# Mutating a nanobody against Butyrivibrio poly(A) polymerase

Our target was poly(A) polymerase from Butyrivibrio, possibly a single domain of it.

Target sequence: MVIDKLSDFEGFLEVVEQCKGEVELVTPEGDRLNLKSKLCQIIALSSVFPQIAEIPNVEVFAHQPEDMERIAKFLFK

Starting nanobody: QVQLQESGGGLVQAGGSLRLSCAASGNTSSVNSLGWYRQAPGKEREFVAAIFGDSSTVYADSVKGRFTISRDNAKNTVYLQMNSLKPEDTAVYYCASQNLEYWGQGTQVTVSS

Here is the predicted structure of the unmutated complex.
Amino acid sequence: MVIDKLSDFEGFLEVVEQCKGEVELVTPEGDRLNLKSKLCQIIALSSVFPQIAEIPNVEVFAHQPEDMERIAKFLFK
Amino acid sequence: QVQLQESGGGLVQAGGSLRLSCAASGNTSSVNSLGWYRQAPGKEREFVAAIFGDSSTVYADSVKGRFTISRDNAKNTVYLQMNSLKPEDTAVYYCASQNLEYWGQGTQVTVSS
């Protein structure tokens, strides 16, 4: 799903922690981050988060349908 | 600024159908994801369905198989087709952008037994 600007990236990562499967974030520049990886979360918070906050669209892909619903509930909360 | 306007609500008997519309106007280029949530009196709001910038869709388990969300980009309008309605679907239905940045006034759906 291609989502609009994230306003709460830390809350988003907390929802990803609850997901059962892999969750990937793809930046407009083509960087692919596996958000279940603790190293990628540290990189995202320190390097990617400021850029994502300014970029209007990113792609989020959850491999499990249940996790897609979990993320969507967060985005419309 | 973006304005969202819901329509299509009403009174319907259990097992019936309604189609809700959400028309977007204003600077809509920054709003690519739209969703529906609902709230009954005395209850927390509940996510219903969303459609995203790539036209992918997500549904709450409580409505999956009965509701269908769709979009007409030429009209800047998102639809919620509600089939096999139940009394527990009774609520005010709101259209919203992601993070509830923009949201409508709501449309009442009442399902009688």
């Amino acid at each position: 799903m291609v989502i609009d600007k994230l306003s709460d990236f830390e809350g988003f990562l907390e929802v990803v922690e609850q997901c059962k499967g892999e969750v990937e974030l793809v930046t407009p520049e083509g960087d692919r981050l596996n958000l279940k990886s603790k190293l990628c979360q540290i990189i995202a918070l320190s390097s990617v988060f400021p850029q994502i906050a300014e970029i209007p669209n990113v792609e989020v892909f959850a491999h499990q349908p249940e996790d897609m619903e979990r993320i969507a509930k967060f985005l419309f909360k | 600024q973006v304005q969202l306007q819901e329509s299509g609500g009403g009174l319907v008997q259990a097992g019936g159908s309604l189609r809700l519309s959400c028309a977007a106007s204003g600077n809509t280029s920054s709003v690519n994801s739209l969703g529906w949530y609902r709230q009954a009196p005395g209850k927390e709001r509940e996510f219903v369905a969303a459609i995203f910038g790539d036209s992918s869709t997500v549904y709450a388990d409580s409505v999956k198989g009965r509701f269908t969300i769709s979009r007409d980009n030429a009209k800047n309008t998102v639809y919620l087709q509600m089939n096999s309605l139940k009394p527990e679907d009774t609520a005010v239905y709101y259209c919203a952008s992601q993070n509830l940045e923009y949201w409508g006034q709501g449309t009442q759906v009442t399902v009688s037994s």

Every structure and binding effect here was computed, and none was measured.

## 1. L34->F and Q98->L

For binding to the target, the nanobody mutations L34->F and Q98->L were predicted to be highly detrimental. Binder L34 had only grazed target F76, but Q98 had hydrogen-bonded to the backbone of target D4 and K5. The mutant could not be placed reliably. A leucine side chain cannot make those bonds, a plausible cause, though the two mutations were not separated.

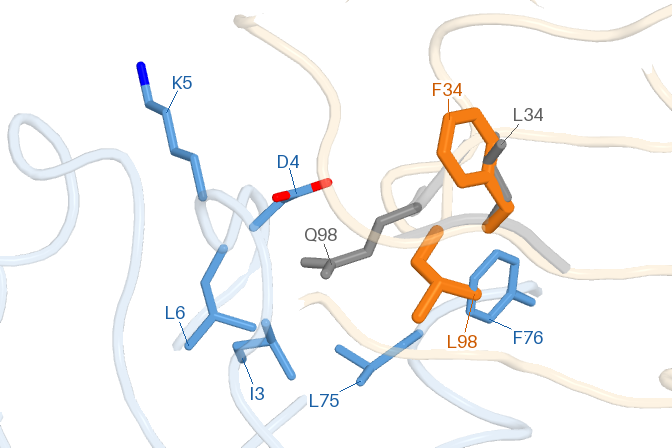
Q98->L and L34->F are overlaid on the reference pose near target D4, K5 and F76, with old side chains gray, new ones orange and target residues blue. Throughout, dashed lines are the polar contacts of just the one model drawn; the text follows the consensus of the predictions, so the two can differ.

## 2. S33->G

What happened to predicted binding with S33->G was that it went down. In CDR1, the serine had hydrogen-bonded to the backbone of target V2, while its own backbone bonded to target D4. No dependable pose emerged with glycine, which lacks the hydroxyl and may also have loosened the loop.

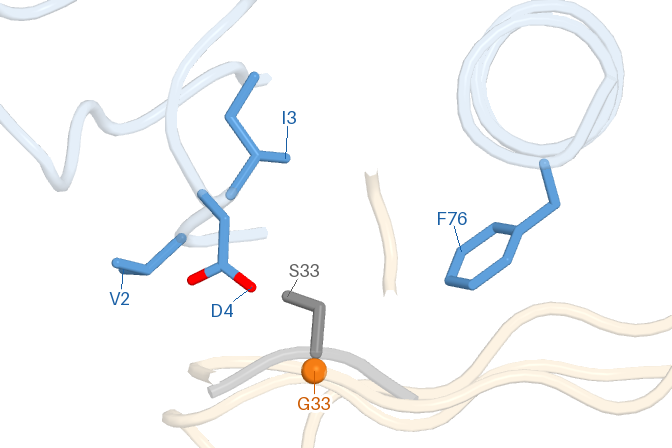
S33->G is overlaid on the reference pose beside target V2, I3 and D4.

## 3. N32->Y and Q98->G

As for N32->Y with Q98->G, the binder ended up binding far worse in the prediction, and its position was uncertain. Binder N32 had bonded to target D4 through its backbone, which tyrosine could in principle still do. Glycine, however, removed the CDR3 amide that had reached target D4 and K5. So we might suspect position 98 again, without clearing the tyrosine.

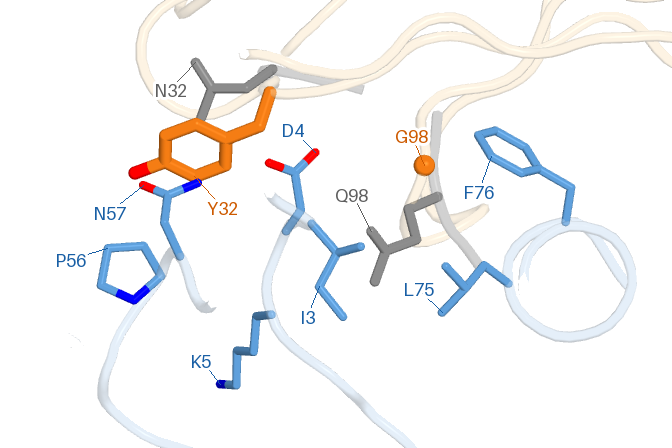
Q98->G and N32->Y are overlaid on the reference pose near target D4, K5 and N57.

## 4. Y59->N

For the Y59->N mutant, computed binding to the target improved, and it replaced the starting design as our reference. Tyrosine and asparagine alike only brushed target E69 from this CDR2 position, so the contacts did not explain the gain.

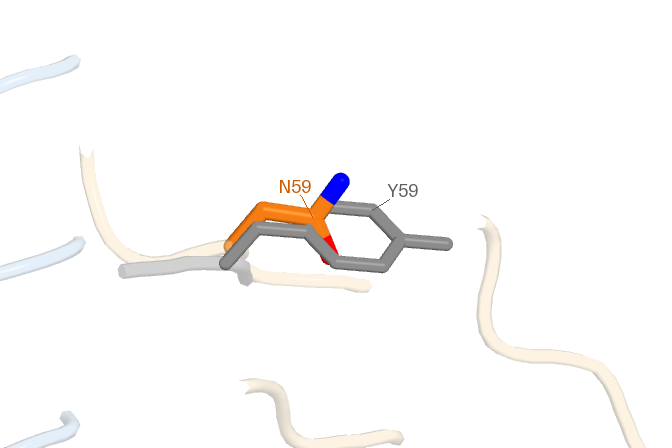
Y59->N is shown with no target residue near enough to draw.

## 5. L100->G

Next came L100->G, with essentially no predicted change from the reference, which we kept. The CDR3 leucine had rested against target K77, whereas glycine just skimmed target L75, and binder N99 gained contact with target S7. Apparently the leucine contributed little, or the new contact made up for it.

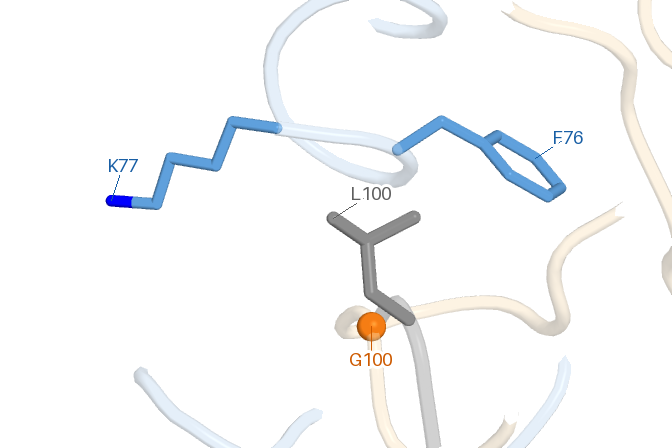
L100->G is shown beside target F76 and K77.

## 6. Q98->F

With Q98->F, the binder was predicted to hold the target far less firmly. Here position 98 changed alone. Glutamine had bonded to the backbone of target D4 and K5 and lain against D4 and F76; phenylalanine yielded no trustworthy pose. Think back to leucine and glycine: none of these side chains can form hydrogen bonds, which suggested that this stretch of target backbone needed a polar partner.

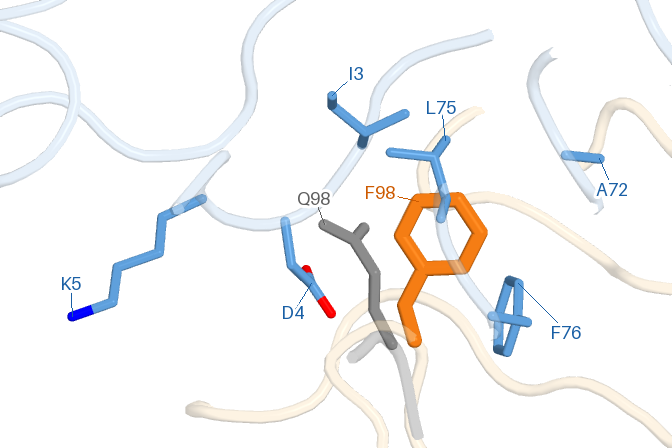
Q98->F is overlaid on the reference pose among target D4, K5, L75 and F76.

## 7. N32->E and D54->E

For binding, N32->E with D54->E was computed to be detrimental. Binder E32 kept the backbone bond to target D4, but lost a hydrogen bond to target N57 and brought a negative charge near D4. In CDR2, D54 had touched target M1 and V2 and bonded to the V2 backbone, while the longer glutamate found no lasting contact.

Nearby, binder G53 lost its bond to target V2, and binder F52 lost target I3 and L75, although binder Q98 and E101 gained contacts. Charge repulsion, a displaced CDR2, or both could have been responsible.

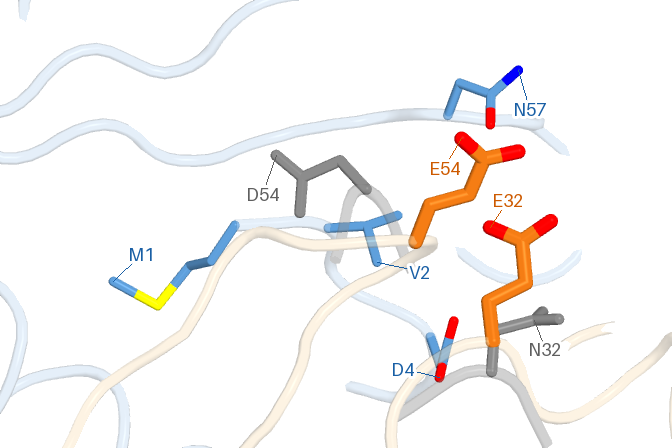
N32->E and D54->E are shown with target M1, V2, D4 and N57.

## 8. A96->Y

What happened with A96->Y was that modelled binding fell. The CDR3 alanine had scarcely reached target F76, and tyrosine packed against it. But look at the price: binder F52 lost target L75, binder Q98 lost its packing on target D4, and binder N99, while gaining contact with D4, lost its backbone bond to L75. The large ring probably pushed its neighbours out of place.

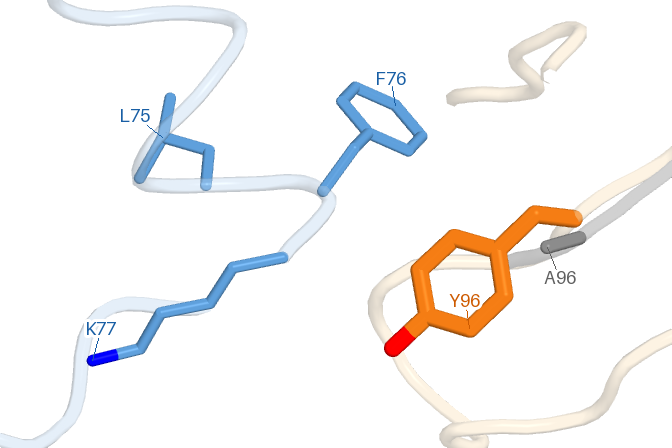
A96->Y is shown with target L75, F76 and K77.

## 9. G53->T and V58->M

As for G53->T with V58->M, the binder ended up with far worse predicted binding and no convincing pose. In CDR2, G53 had made a backbone-to-backbone hydrogen bond with target V2, and V58 had sat against target helix residues M68, E69 and A72. Either larger side chain might have disturbed the fit, and this mutant could not tell us which.

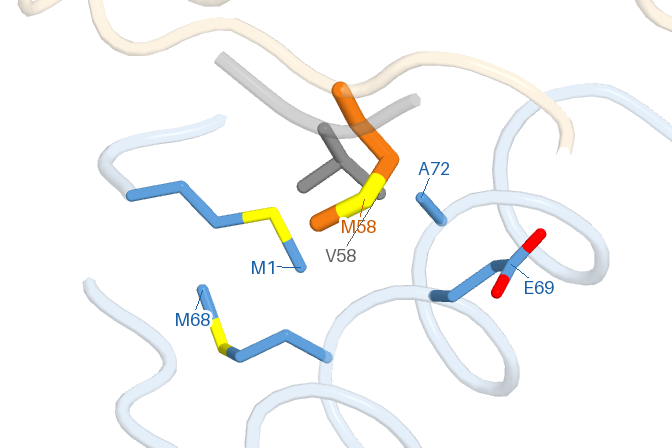
V58->M is shown with target M1, M68, E69 and A72.

## 10. F52->Y and A96->L

For the mutant carrying F52->Y and A96->L, binding was expected to deteriorate. Binder F52, in CDR2, had nestled among target M1, I3, A72, L75 and F76; tyrosine kept all but A72. Binder L96 now pressed on target F76, while framework F47 lost F76 and picked up target E69. Perhaps a hydroxyl suited this hydrophobic patch poorly, or bulk at 96 again cost other contacts.

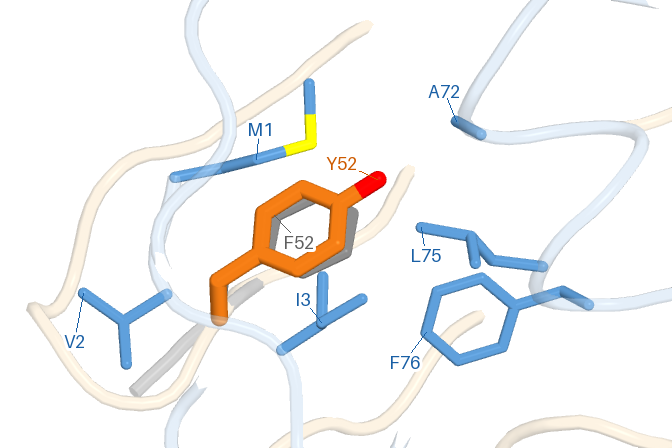
F52->Y is shown among target M1, I3, A72, L75 and F76.

## 11. L34->V and S56->G

Then came L34->V with S56->G, a large predicted regression from the reference, with no reliable placement. Binder L34 had only brushed target F76, and binder S56 target M1, so the contacts offered little explanation. The smaller residues may have changed how CDR1 and CDR2 were supported.

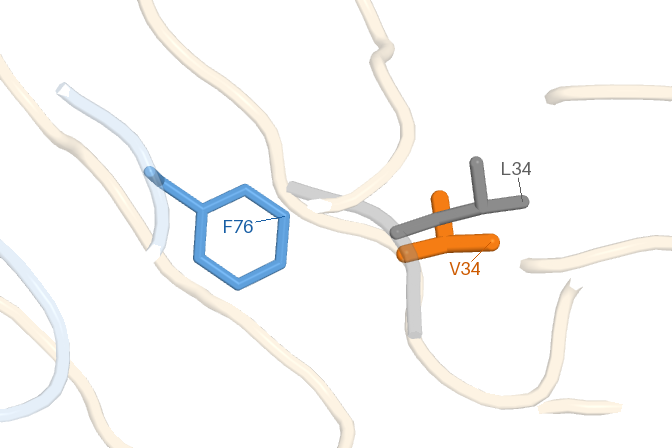
L34->V is shown near target F76.

## 12. G35->S and F52->L

With G35->S and F52->L, the modelled binder held the target far less firmly, and its pose was unresolved. Binder G35 had lain at the edge of target F76, while F52 had bridged target M1 and I3 on one side and A72, L75 and F76 on the other. Leucine may have been too small for that span, though crowding from serine was also possible.

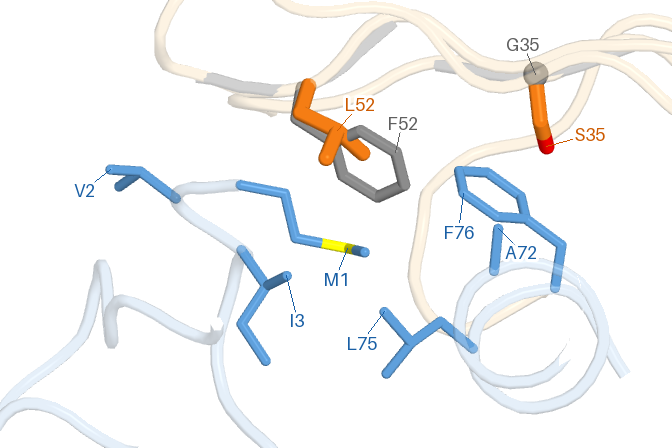
F52->L and G35->S are overlaid on the reference pose near target M1, I3, L75 and F76.

## 13. N32->R

For binding to the target, N32->R was predicted to be neutral, and it was not carried forward. Arginine kept the backbone bond to target D4 and lost the bond to target N57, while binder D54 came near the like-charged target E59. This suggested that position 32 worked mainly through its backbone.

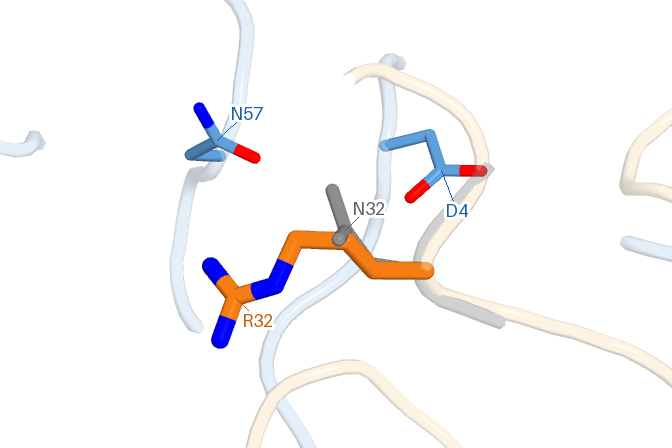
N32->R is shown beside target D4 and N57.

## 14. S56->D and S97->D

What happened to computed binding with S56->D and S97->D was that it dropped sharply, leaving no credible pose. The binder's serines had made only glancing contact with target M1 and F76, respectively. Placing charges beside such hydrophobic residues may have been costly, since a carboxylate gives up its water reluctantly.

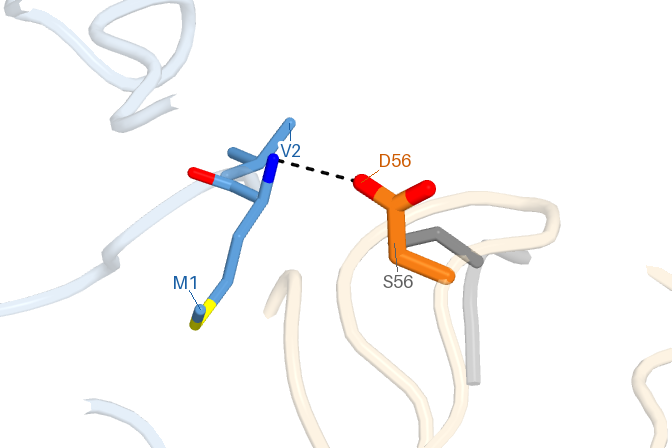
S56->D is shown near target M1 and V2.

## 15. S55->D and N99->Y

As for S55->D with N99->Y, the binder ended up binding better in the prediction, and both mutations joined Y59->N in the reference. Binder position 55 had no stable target contact before or after. In CDR3, Y99 preserved asparagine's backbone bond to target L75, added packing against target K5, L6, S7 and F74, and hydrogen-bonded to the S7 backbone. Binder E101 also gained a salt bridge to target K5.

Tyrosine offers a broad ring with a polar tip, which plausibly suited this mixed surface. Still, neither mutation was tested alone.

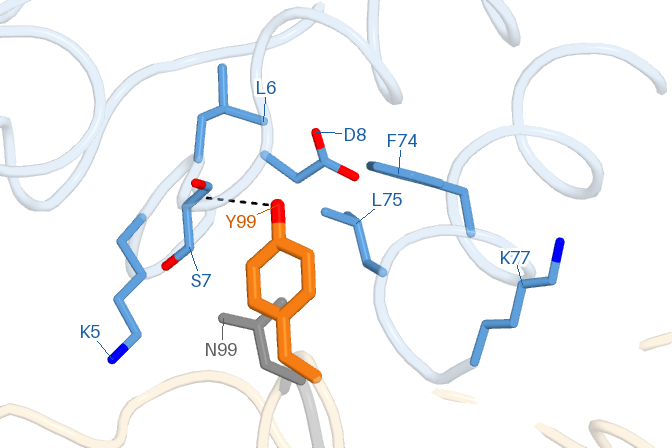
N99->Y is shown among target K5, L6, S7, F74 and L75.

## 16. G53->V and S56->T

For the G53->V and S56->T mutant, predicted binding improved, making it the new reference. Binder V53 kept the backbone bond to target V2 and added packing on V2, I3 and D4. Binder T56 settled against target M1, which serine had hardly reached, and binder Y99 gained packing on target L75.

Modest additions of nonpolar surface probably helped, though we could not divide the credit. Remember that the similarly shaped threonine at 53 had fared badly alongside V58->M. Size at 53 therefore seemed an unlikely cause of that loss, leaving threonine's polarity or the methionine as candidates.

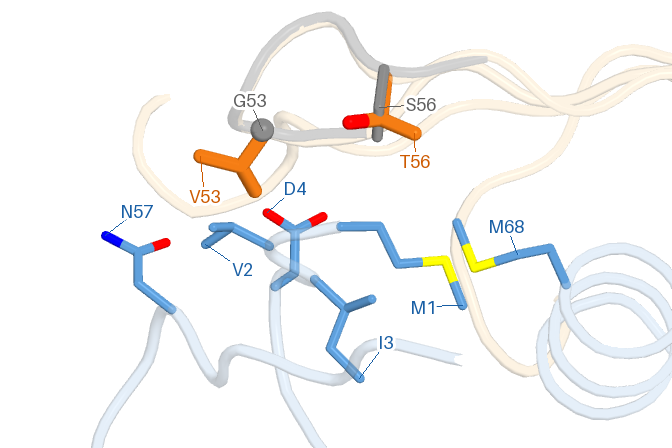
G53->V and S56->T are shown with target M1, V2, I3 and D4.

## 17. D54->S

We then had D54->S, a large computed regression from the reference. Serine still touched target V2, but lost aspartate's packing on target M1 and its hydrogen bond to the V2 backbone. Since the longer glutamate had also lost these contacts, aspartate's particular reach seemed to matter more than charge alone.

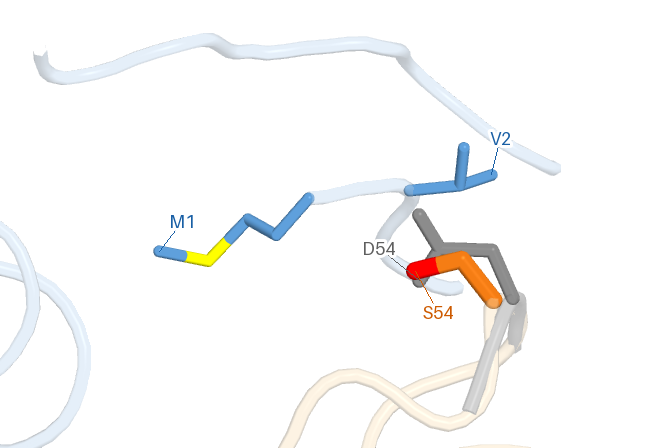
D54->S is shown beside target M1 and V2.

## The resulting design and what the predictions favored

The best design was mutant 16, carrying G53->V, S55->D, S56->T, Y59->N and N99->Y. It was predicted to bind far better than the start, with moderate confidence in its modelled interface.

Final sequence: QVQLQESGGGLVQAGGSLRLSCAASGNTSSVNSLGWYRQAPGKEREFVAAIFVDDTTVNADSVKGRFTISRDNAKNTVYLQMNSLKPEDTAVYYCASQYLEYWGQGTQVTVSS

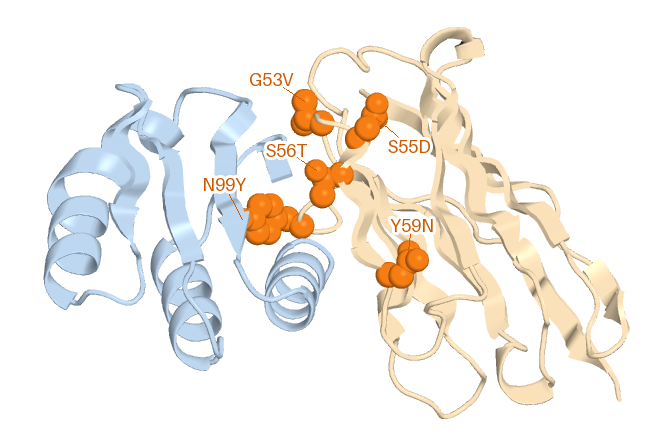
The final complex is shown with the target pale blue, the binder pale orange and side chains that differ from the start as orange spheres.

So what did this target want? First, the predictions favored hydrogen-bond partners along target V2 to K5. The clearest cases were the binder's glutamine at 98 and aspartate at 54, supported by serine at 33 and the backbones of 32 and 53.

Second, they favored hydrophobic cover around target A72, L75 and F76, supplied by binder F52 with F47, A50 and V58. Around that centre, the preferred designs added packing while preserving backbone bonds: tyrosine at 99, and small branched residues at 53 and 56, all introduced in paired mutations. Asparagine at 59 helped for no visible reason, while arginine at 32 and glycine at 100 were tolerated.

Finally, the predictions argued against nonpolar replacements at binder position 98, a different reach at 54, glycine at 33 and bulk at 96. More tentatively, because the evidence came from pairs, they disfavored replacing binder F52 or L34, or putting acidic side chains at 32, 56 or 97.